# Fitting a minibinder to a DUF6455 domain

We begin with a helical minibinder of 94 residues, which lays its first helix across the helices of a DUF6455 domain-containing protein from Rhodobacterales.

Here is the starting design: HLSYREQLEKAYLTVLAAVPFTARDVYEELRRMRREEGLSEEEMERALEGFMEEFRRQARENLPLAMEDPVFRRVLEESIREIKRIVREMWRAD

And here is the target: MGIFSKVFNSSDLVSGMARRLGADIASDLLENPDMNATNMRSLVIRCAACRDQEGCAALQQGRAHLDHAPDYCMNKDYLEHLARG

Here is the predicted structure of the unmutated complex.
Amino acid sequence: MGIFSKVFNSSDLVSGMARRLGADIASDLLENPDMNATNMRSLVIRCAACRDQEGCAALQQGRAHLDHAPDYCMNKDYLEHLARG
Amino acid sequence: HLSYREQLEKAYLTVLAAVPFTARDVYEELRRMRREEGLSEEEMERALEGFMEEFRRQARENLPLAMEDPVFRRVLEESIREIKRIVREMWRAD
């Protein structure tokens, strides 16, 4: 029974979207893991509630860069703000 | 083929997101063991540690590149402490 299997897909989508938007999730976590743990967990949980993960995956496969997350992305505001910071 | 940085990022997201789900699953299994087999407090704590060793084992198997990183190993152990804290809270709350 895979402990991590419940979250792998959503983690992959969050990481892939952040990369395409230019948001650097890993830098914050590596520097301040305790402070950012709640934010990182929330990203994956919000993504798991997304209505169109399949569409998100397809969009990512077709694009190396995005100016904006799609309107259905539950992490749009967070990731776009992080990309600008 | 993911870069090292991307593999680390995904590993952090995966471990951190797994905390509440793992805590719930471990607690439910401990409840089942108490109901079916009887479980003292000391036996519960030993079983909890056994589940945490399984968590480490699966991290080694599923996230092997990240396990080479000392910061990730620290995050893993902090996540384990958080899982145990949550499980103990649920156990006491009845």

Midway along that helix, the binder's L13, L16 and A17 meet a hydrophobic surface around the target's M40 and V44. Nearer the helix's start, E6 and K10 form salt bridges with target R19 and D12. The second helix covers the target's I3, F4 and F8.

All structures and binding changes here are computed predictions, not measurements. Each round mutates the best design so far, which we call the parent sequence.

## Round 1: E9R and F55M

The binder's E9 hydrogen-bonds to target S15 and touches I25 and A26, while F55 rests on target I3 and F4. Together, E9R and F55M are expected to hurt badly. No reliable bound arrangement emerges, so we cannot trace the cause, and we keep the starting design.

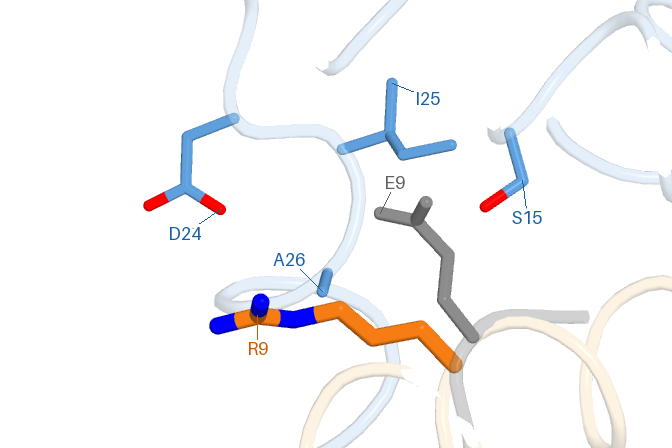
E9R is shown near target S15, D24, I25 and A26, with the old side chain gray, the new one orange and target residues blue. These views use one predicted model apiece and draw its polar contacts as dashes; the discussion ignores those that don't recur across predictions.

## Round 2: L16F and Q58F

Now two binder residues become phenylalanine: L16, which lies against target A37 and M40, and Q58, which touches target F4 and hydrogen-bonds to the I3 backbone. The pair is predicted to be helpful and enters the parent sequence.

F16 keeps the leucine's contacts and also reaches target L29 and P33. F58 gives up the hydrogen bond and settles against target F4 and F8. Broader nonpolar coverage is a plausible reason, though neither ring can be credited alone.

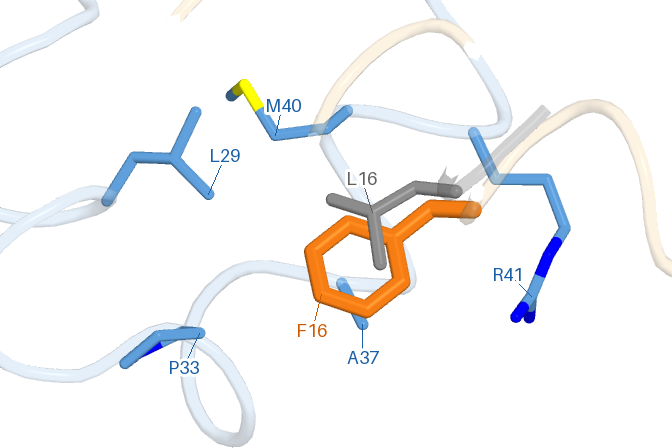
L16F is shown with target L29, P33, A37, M40 and R41.

## Round 3: A17R and E54D

The binder's small A17 sits against target V44, and its E54 touches target F4. Changing them to arginine and aspartate is predicted to be very harmful, and we keep neither. The complex cannot be modelled with confidence, but a long, charged arginine probably fits poorly where a methyl group met valine.

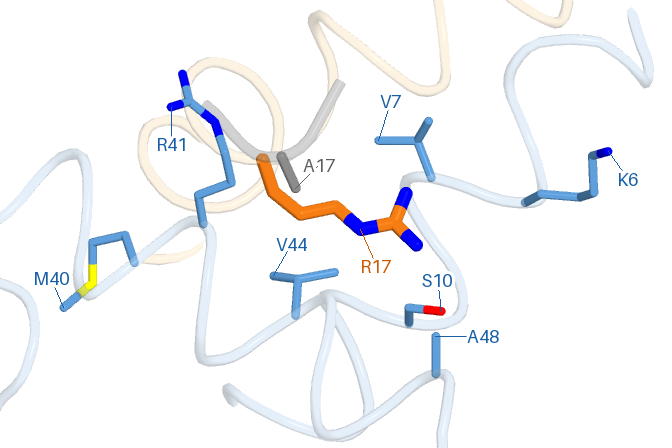
A17R is shown among target V7, M40, R41 and V44.

## Round 4: E9R and P20A

E9R again removes the glutamate bonded to target S15, while P20A replaces a proline resting on target R41. This combination is expected to hurt severely and is dropped. There is no dependable structure to inspect. Suspicion falls on the charge reversal shared with round 1, although it is never tested alone.

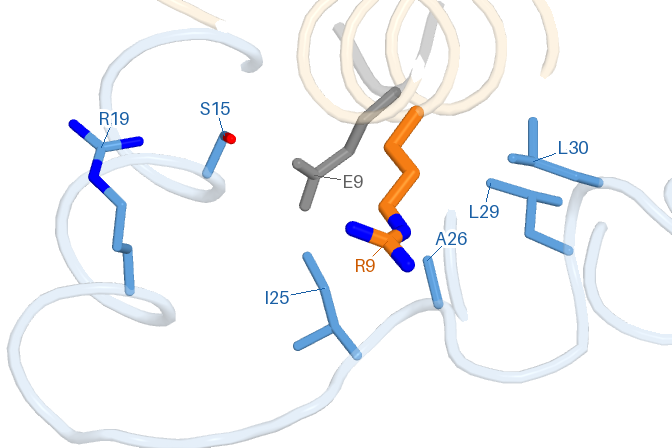
E9R is shown beside target S15, R19, I25 and A26.

## Round 5: A59L

A59, in the binder's second helix, has no consistent target contact in the parent sequence. Leucine here is expected to help greatly, and we carry it forward.

L59 shows no consistent contact in this model either, though binder L13 gains target I25 and binder F16 now leans on target R41. The larger side chain may improve the binder's own packing, but direct contacts do not explain the gain.

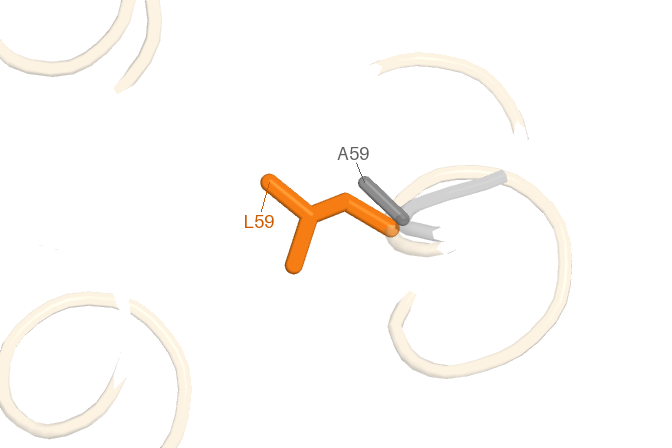
A59L is shown, with no target residue close enough to draw.

## Round 6: R5M and D25R

The binder's R5 touches target L30, and its D25 touches target I3. R5M with D25R is predicted to be harmless, without improving on the parent sequence, which stays. M5 still meets L30, while R25 only grazes I3. Neither original charge appears essential.

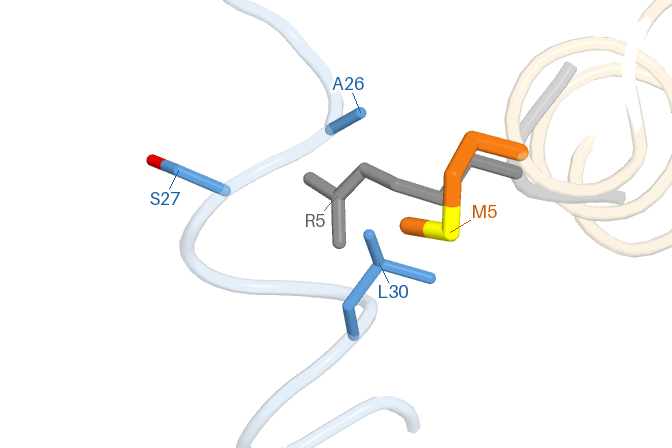
R5M is shown with target A26, S27 and L30.

## Round 7: M90G

M90 lies in the binder's fourth helix, with no regular partner on the target. Removing its side chain is expected to make little difference, and the parent sequence stands. Glycine also stays out of the interface, which probably explains the tolerance.

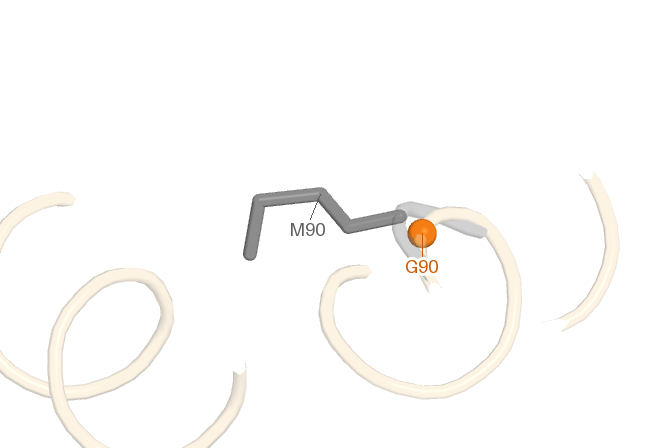
M90G is shown, with no target residue within drawing range.

## Round 8: V26I

The binder's V26 just brushes target I3. Lengthening it to isoleucine is predicted to be harmless. I26 makes fuller contact with I3, apparently too small an addition to matter, so we keep valine.

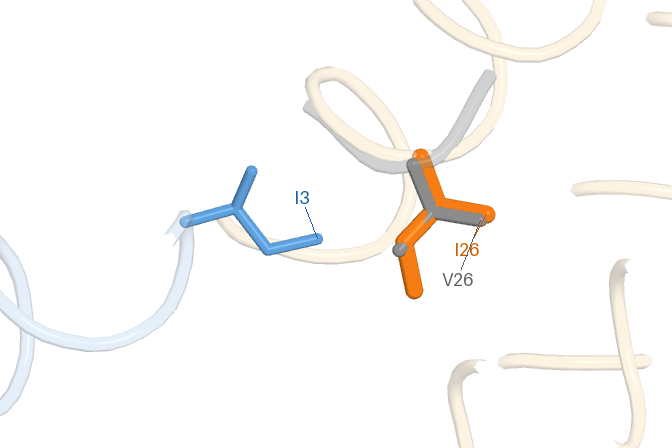
V26I is shown next to target I3.

## Round 9: L13S

The binder's L13 nestles among target S11, V14, S15, I25, M40 and V44. Serine in its place is expected to hurt, so leucine stays. S13 only skims the target, and neighboring T14 loses its backbone hydrogen bond to target S11. A small polar group probably leaves this largely hydrophobic pocket underfilled.

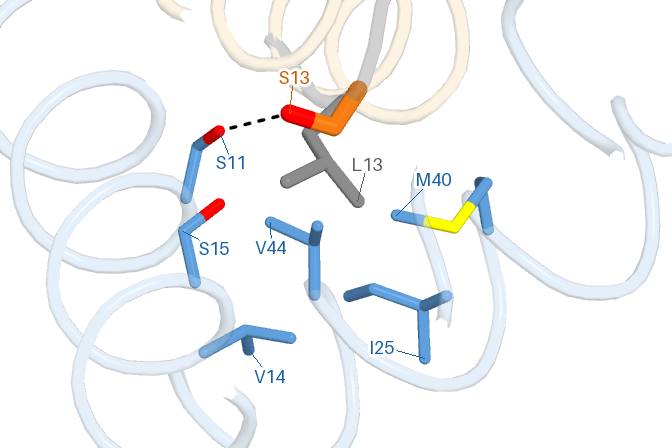
L13S is shown among target S11, V14, S15, I25, M40 and V44.

## Round 10: L13I and F16Y

L13I reshapes that same leucine, and F16Y adds a hydroxyl to the ring touching target P33, A37 and R41. The pair is predicted to be very harmful and is set aside.

I13 loses target V14, M40 and V44, while Y16 gains target M40 but loses P33. Branching nearer the backbone may spoil the pocket's fit, or the hydroxyl may be hard to bury.

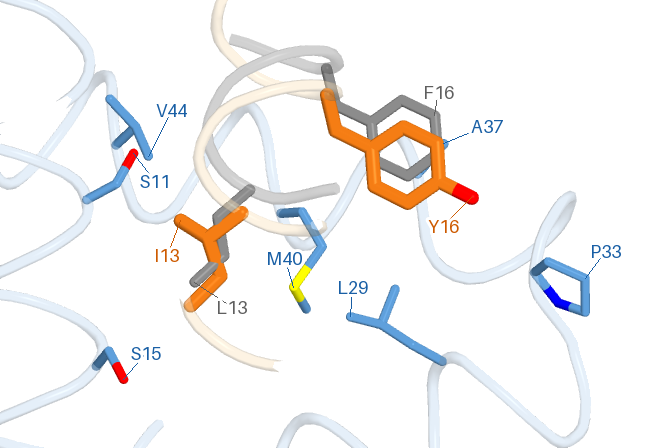
L13I and F16Y are shown with target S11, S15, P33, A37, M40 and V44.

## Round 11: L13V and L63M

This time the pocket's L13 becomes valine, and L63, a binder loop residue on target F8, becomes methionine. These mutations are expected to hurt considerably, and neither is kept. V13 retains only target S11 and M40, and M63 slips away from F8. Valine seems too short, though both losses could contribute.

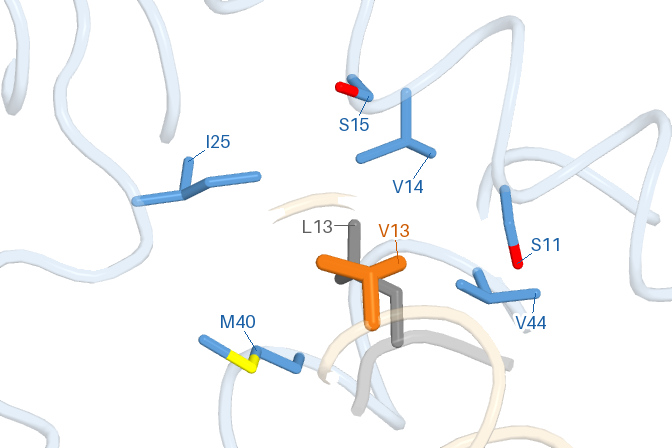
L13V is shown with target S11, V14, S15, I25, M40 and V44.

## Round 12: F21M and F58Q

The binder's F21 lies on target I45 and A48, and its F58 on target M1, F4 and F8. F21M, together with a return to Q58, is expected to help, giving us a new parent sequence.

M21 keeps both contacts and adds target K6, V7 and V44, while Q58 still meets F4 and F8. Flexible methionine may fit between the target's helices better than a rigid ring, though its effect is not isolated.

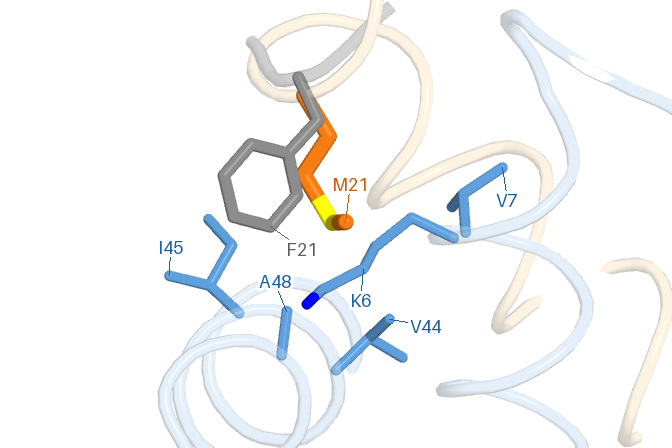
F21M is shown with target K6, V7, V44, I45 and A48.

## Round 13: L13E and D25W

The binder's L13 now touches target V14, S15, M40 and V44, and its D25 touches target I3. L13E with D25W is predicted to be highly harmful, so we discard both.

E13 hydrogen-bonds to S15 but loses V14 and V44, while W25 meets target I3 and K6. The cost of burying a charge probably outweighs the new bond.

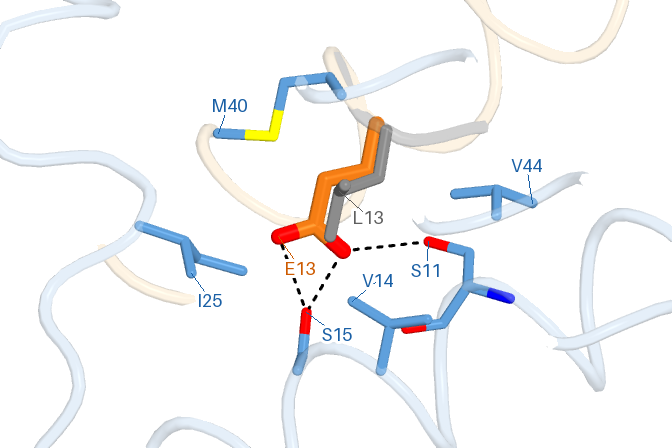
L13E is shown among target V14, S15, M40 and V44.

## Round 14: F16M

The binder's F16 rests on target P33 and A37, with a backbone hydrogen bond to R41. Methionine here is predicted to be harmful, and the ring stays. M16 preserves the bond and the A37 contact but trades P33 for target M40. This single mutation suggests that a broad aromatic face suits the patch better.

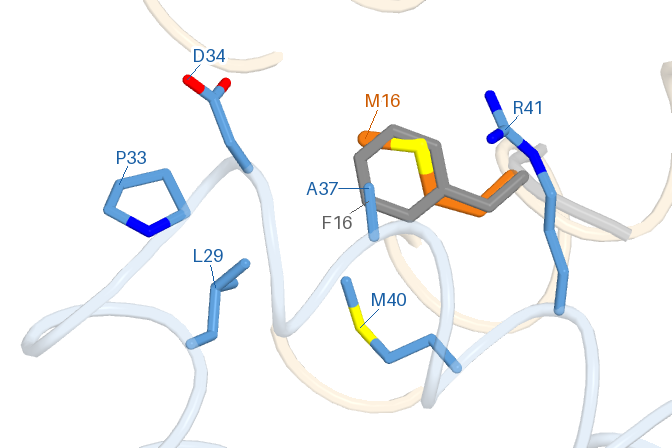
F16M is shown with target P33, A37, M40 and R41.

## Round 15: E6W and A17N

The binder's E6 pairs with target R19, and its A17 faces target V44. E6W with A17N is expected to hurt a great deal, and the parent sequence stands.

W6 touches R19 without the salt bridge. N17 hydrogen-bonds to the target's M40 backbone, but binder F16 loses target P33. As in round 3, a larger polar residue may crowd position 17, although the lost charge pair could also matter.

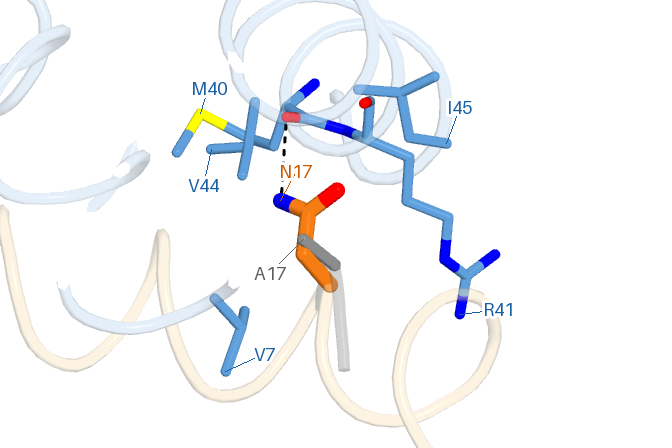
A17N is shown near target V7, M40, R41, V44 and I45.

## Round 16: F16D and V71I

F16D replaces the ring on target P33 and A37, while V71I enlarges a residue that scarcely reaches P33. The combination is predicted to be strongly harmful and goes no further. D16 forms a salt bridge with target R41 but abandons P33 and A37, and I71 has no lasting contact. The charge pair seems a poor substitute for nonpolar coverage.

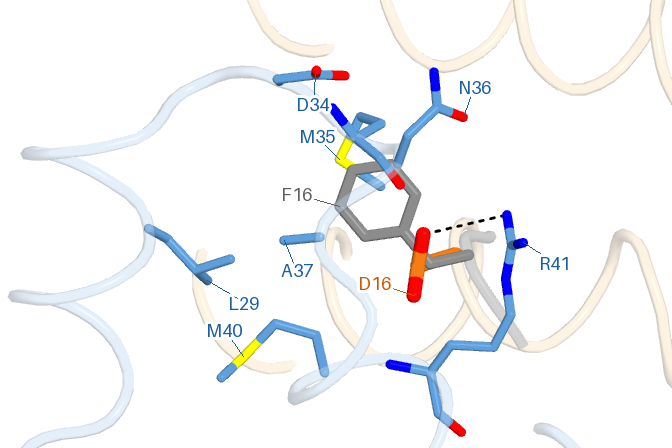
F16D is shown with target D34, A37, M40 and R41.

## Round 17: L13I and F55L

Isoleucine again replaces L13 in the target's V14, M40 and V44 pocket, while leucine replaces F55 against target F4 and F8. This pair is expected to hurt and is not retained.

Those contacts all survive, so they offer little explanation. Subtler changes in fit may matter, since binder T14 loses its backbone bond to target S11, and binder E6 its salt bridge.

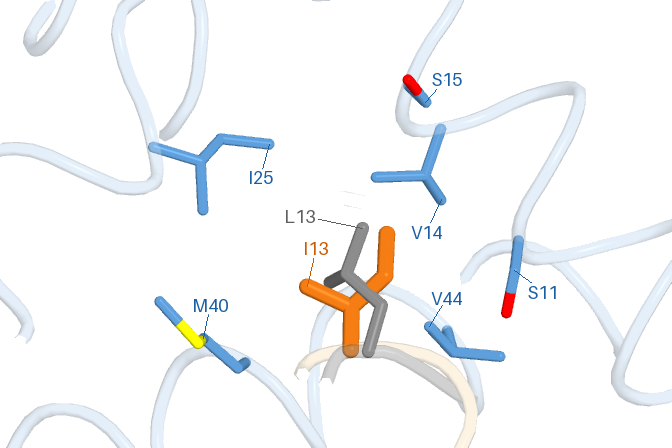
L13I is shown among target S11, V14, M40 and V44.

## Round 18: L63E

The binder's L63 now makes only glancing contact with target F8. Glutamate there is predicted to be harmful, so we keep leucine. E63 finds no stable partner, and salt bridges to target R19 and D34 disappear elsewhere. A charge may be unwelcome beside this aromatic patch, but the link to those losses is unclear.

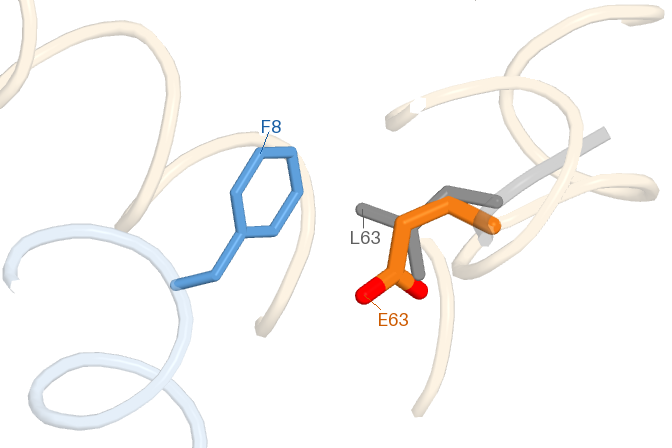
L63E is shown beside target F8.

## Round 19: V75L

V75, in the binder's fourth helix, lightly touches target D34. Leucine at this position is expected to hurt, and valine stays. L75 makes no persistent target contact, while binder Y12 and P20 lose target P33 and I45, respectively. The extra bulk may shift the binder's helices, though the contacts do not establish that.

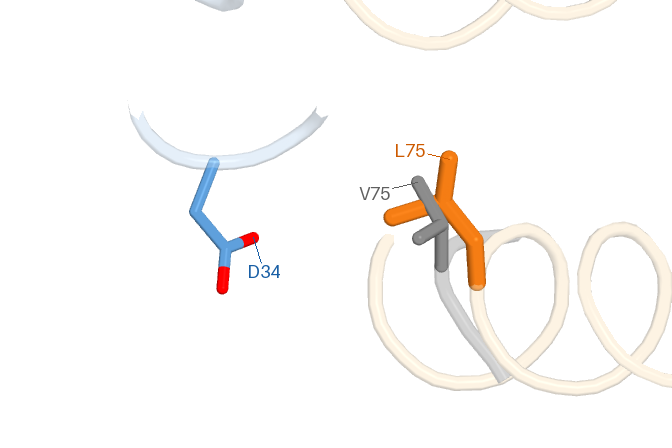
V75L is shown near target D34.

## What this target wants

The best design is the parent sequence from round 12. It differs from the start by L16F, F21M and A59L, and is predicted to bind far better, with a confidently modelled interface.

Its sequence is: HLSYREQLEKAYLTVFAAVPMTARDVYEELRRMRREEGLSEEEMERALEGFMEEFRRQLRENLPLAMEDPVFRRVLEESIREIKRIVREMWRAD

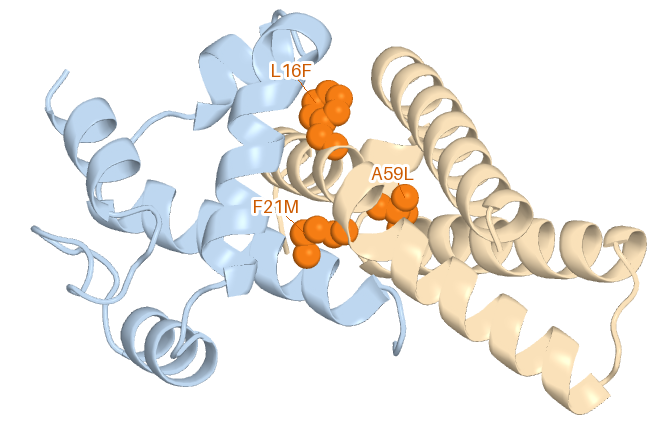
The whole final complex is shown with the target pale blue, the binder pale orange and side chains that differ from the start as orange spheres.

The predictions favor a closely fitted hydrophobic face on the binder's first helix: leucine at 13 against target V14, M40 and V44, phenylalanine at 16 over target P33 and A37, and probably a small alanine at 17 and a flexible methionine at 21. Alongside it, binder E6 and K10 pair with target R19 and D12, while binder E9 and T14 hydrogen-bond to target S15 and S11.

On the second helix, F55 and Q58 cover the target's F4 and F8. Leucine at 59 gives the clearest predicted gain from a single mutation, and it does touch target F8 in the final model.

The predictions disfavor shortening, rebranching or charging binder position 13, removing the ring at 16, placing glutamate at 63 and placing leucine at 75. Arginine at 9 and larger polar residues at 17 also look unfavorable, although that evidence, like much of the evidence at 13, comes from paired mutations. Above all, they favor keeping the nonpolar fit over trading it for a new hydrogen bond or salt bridge.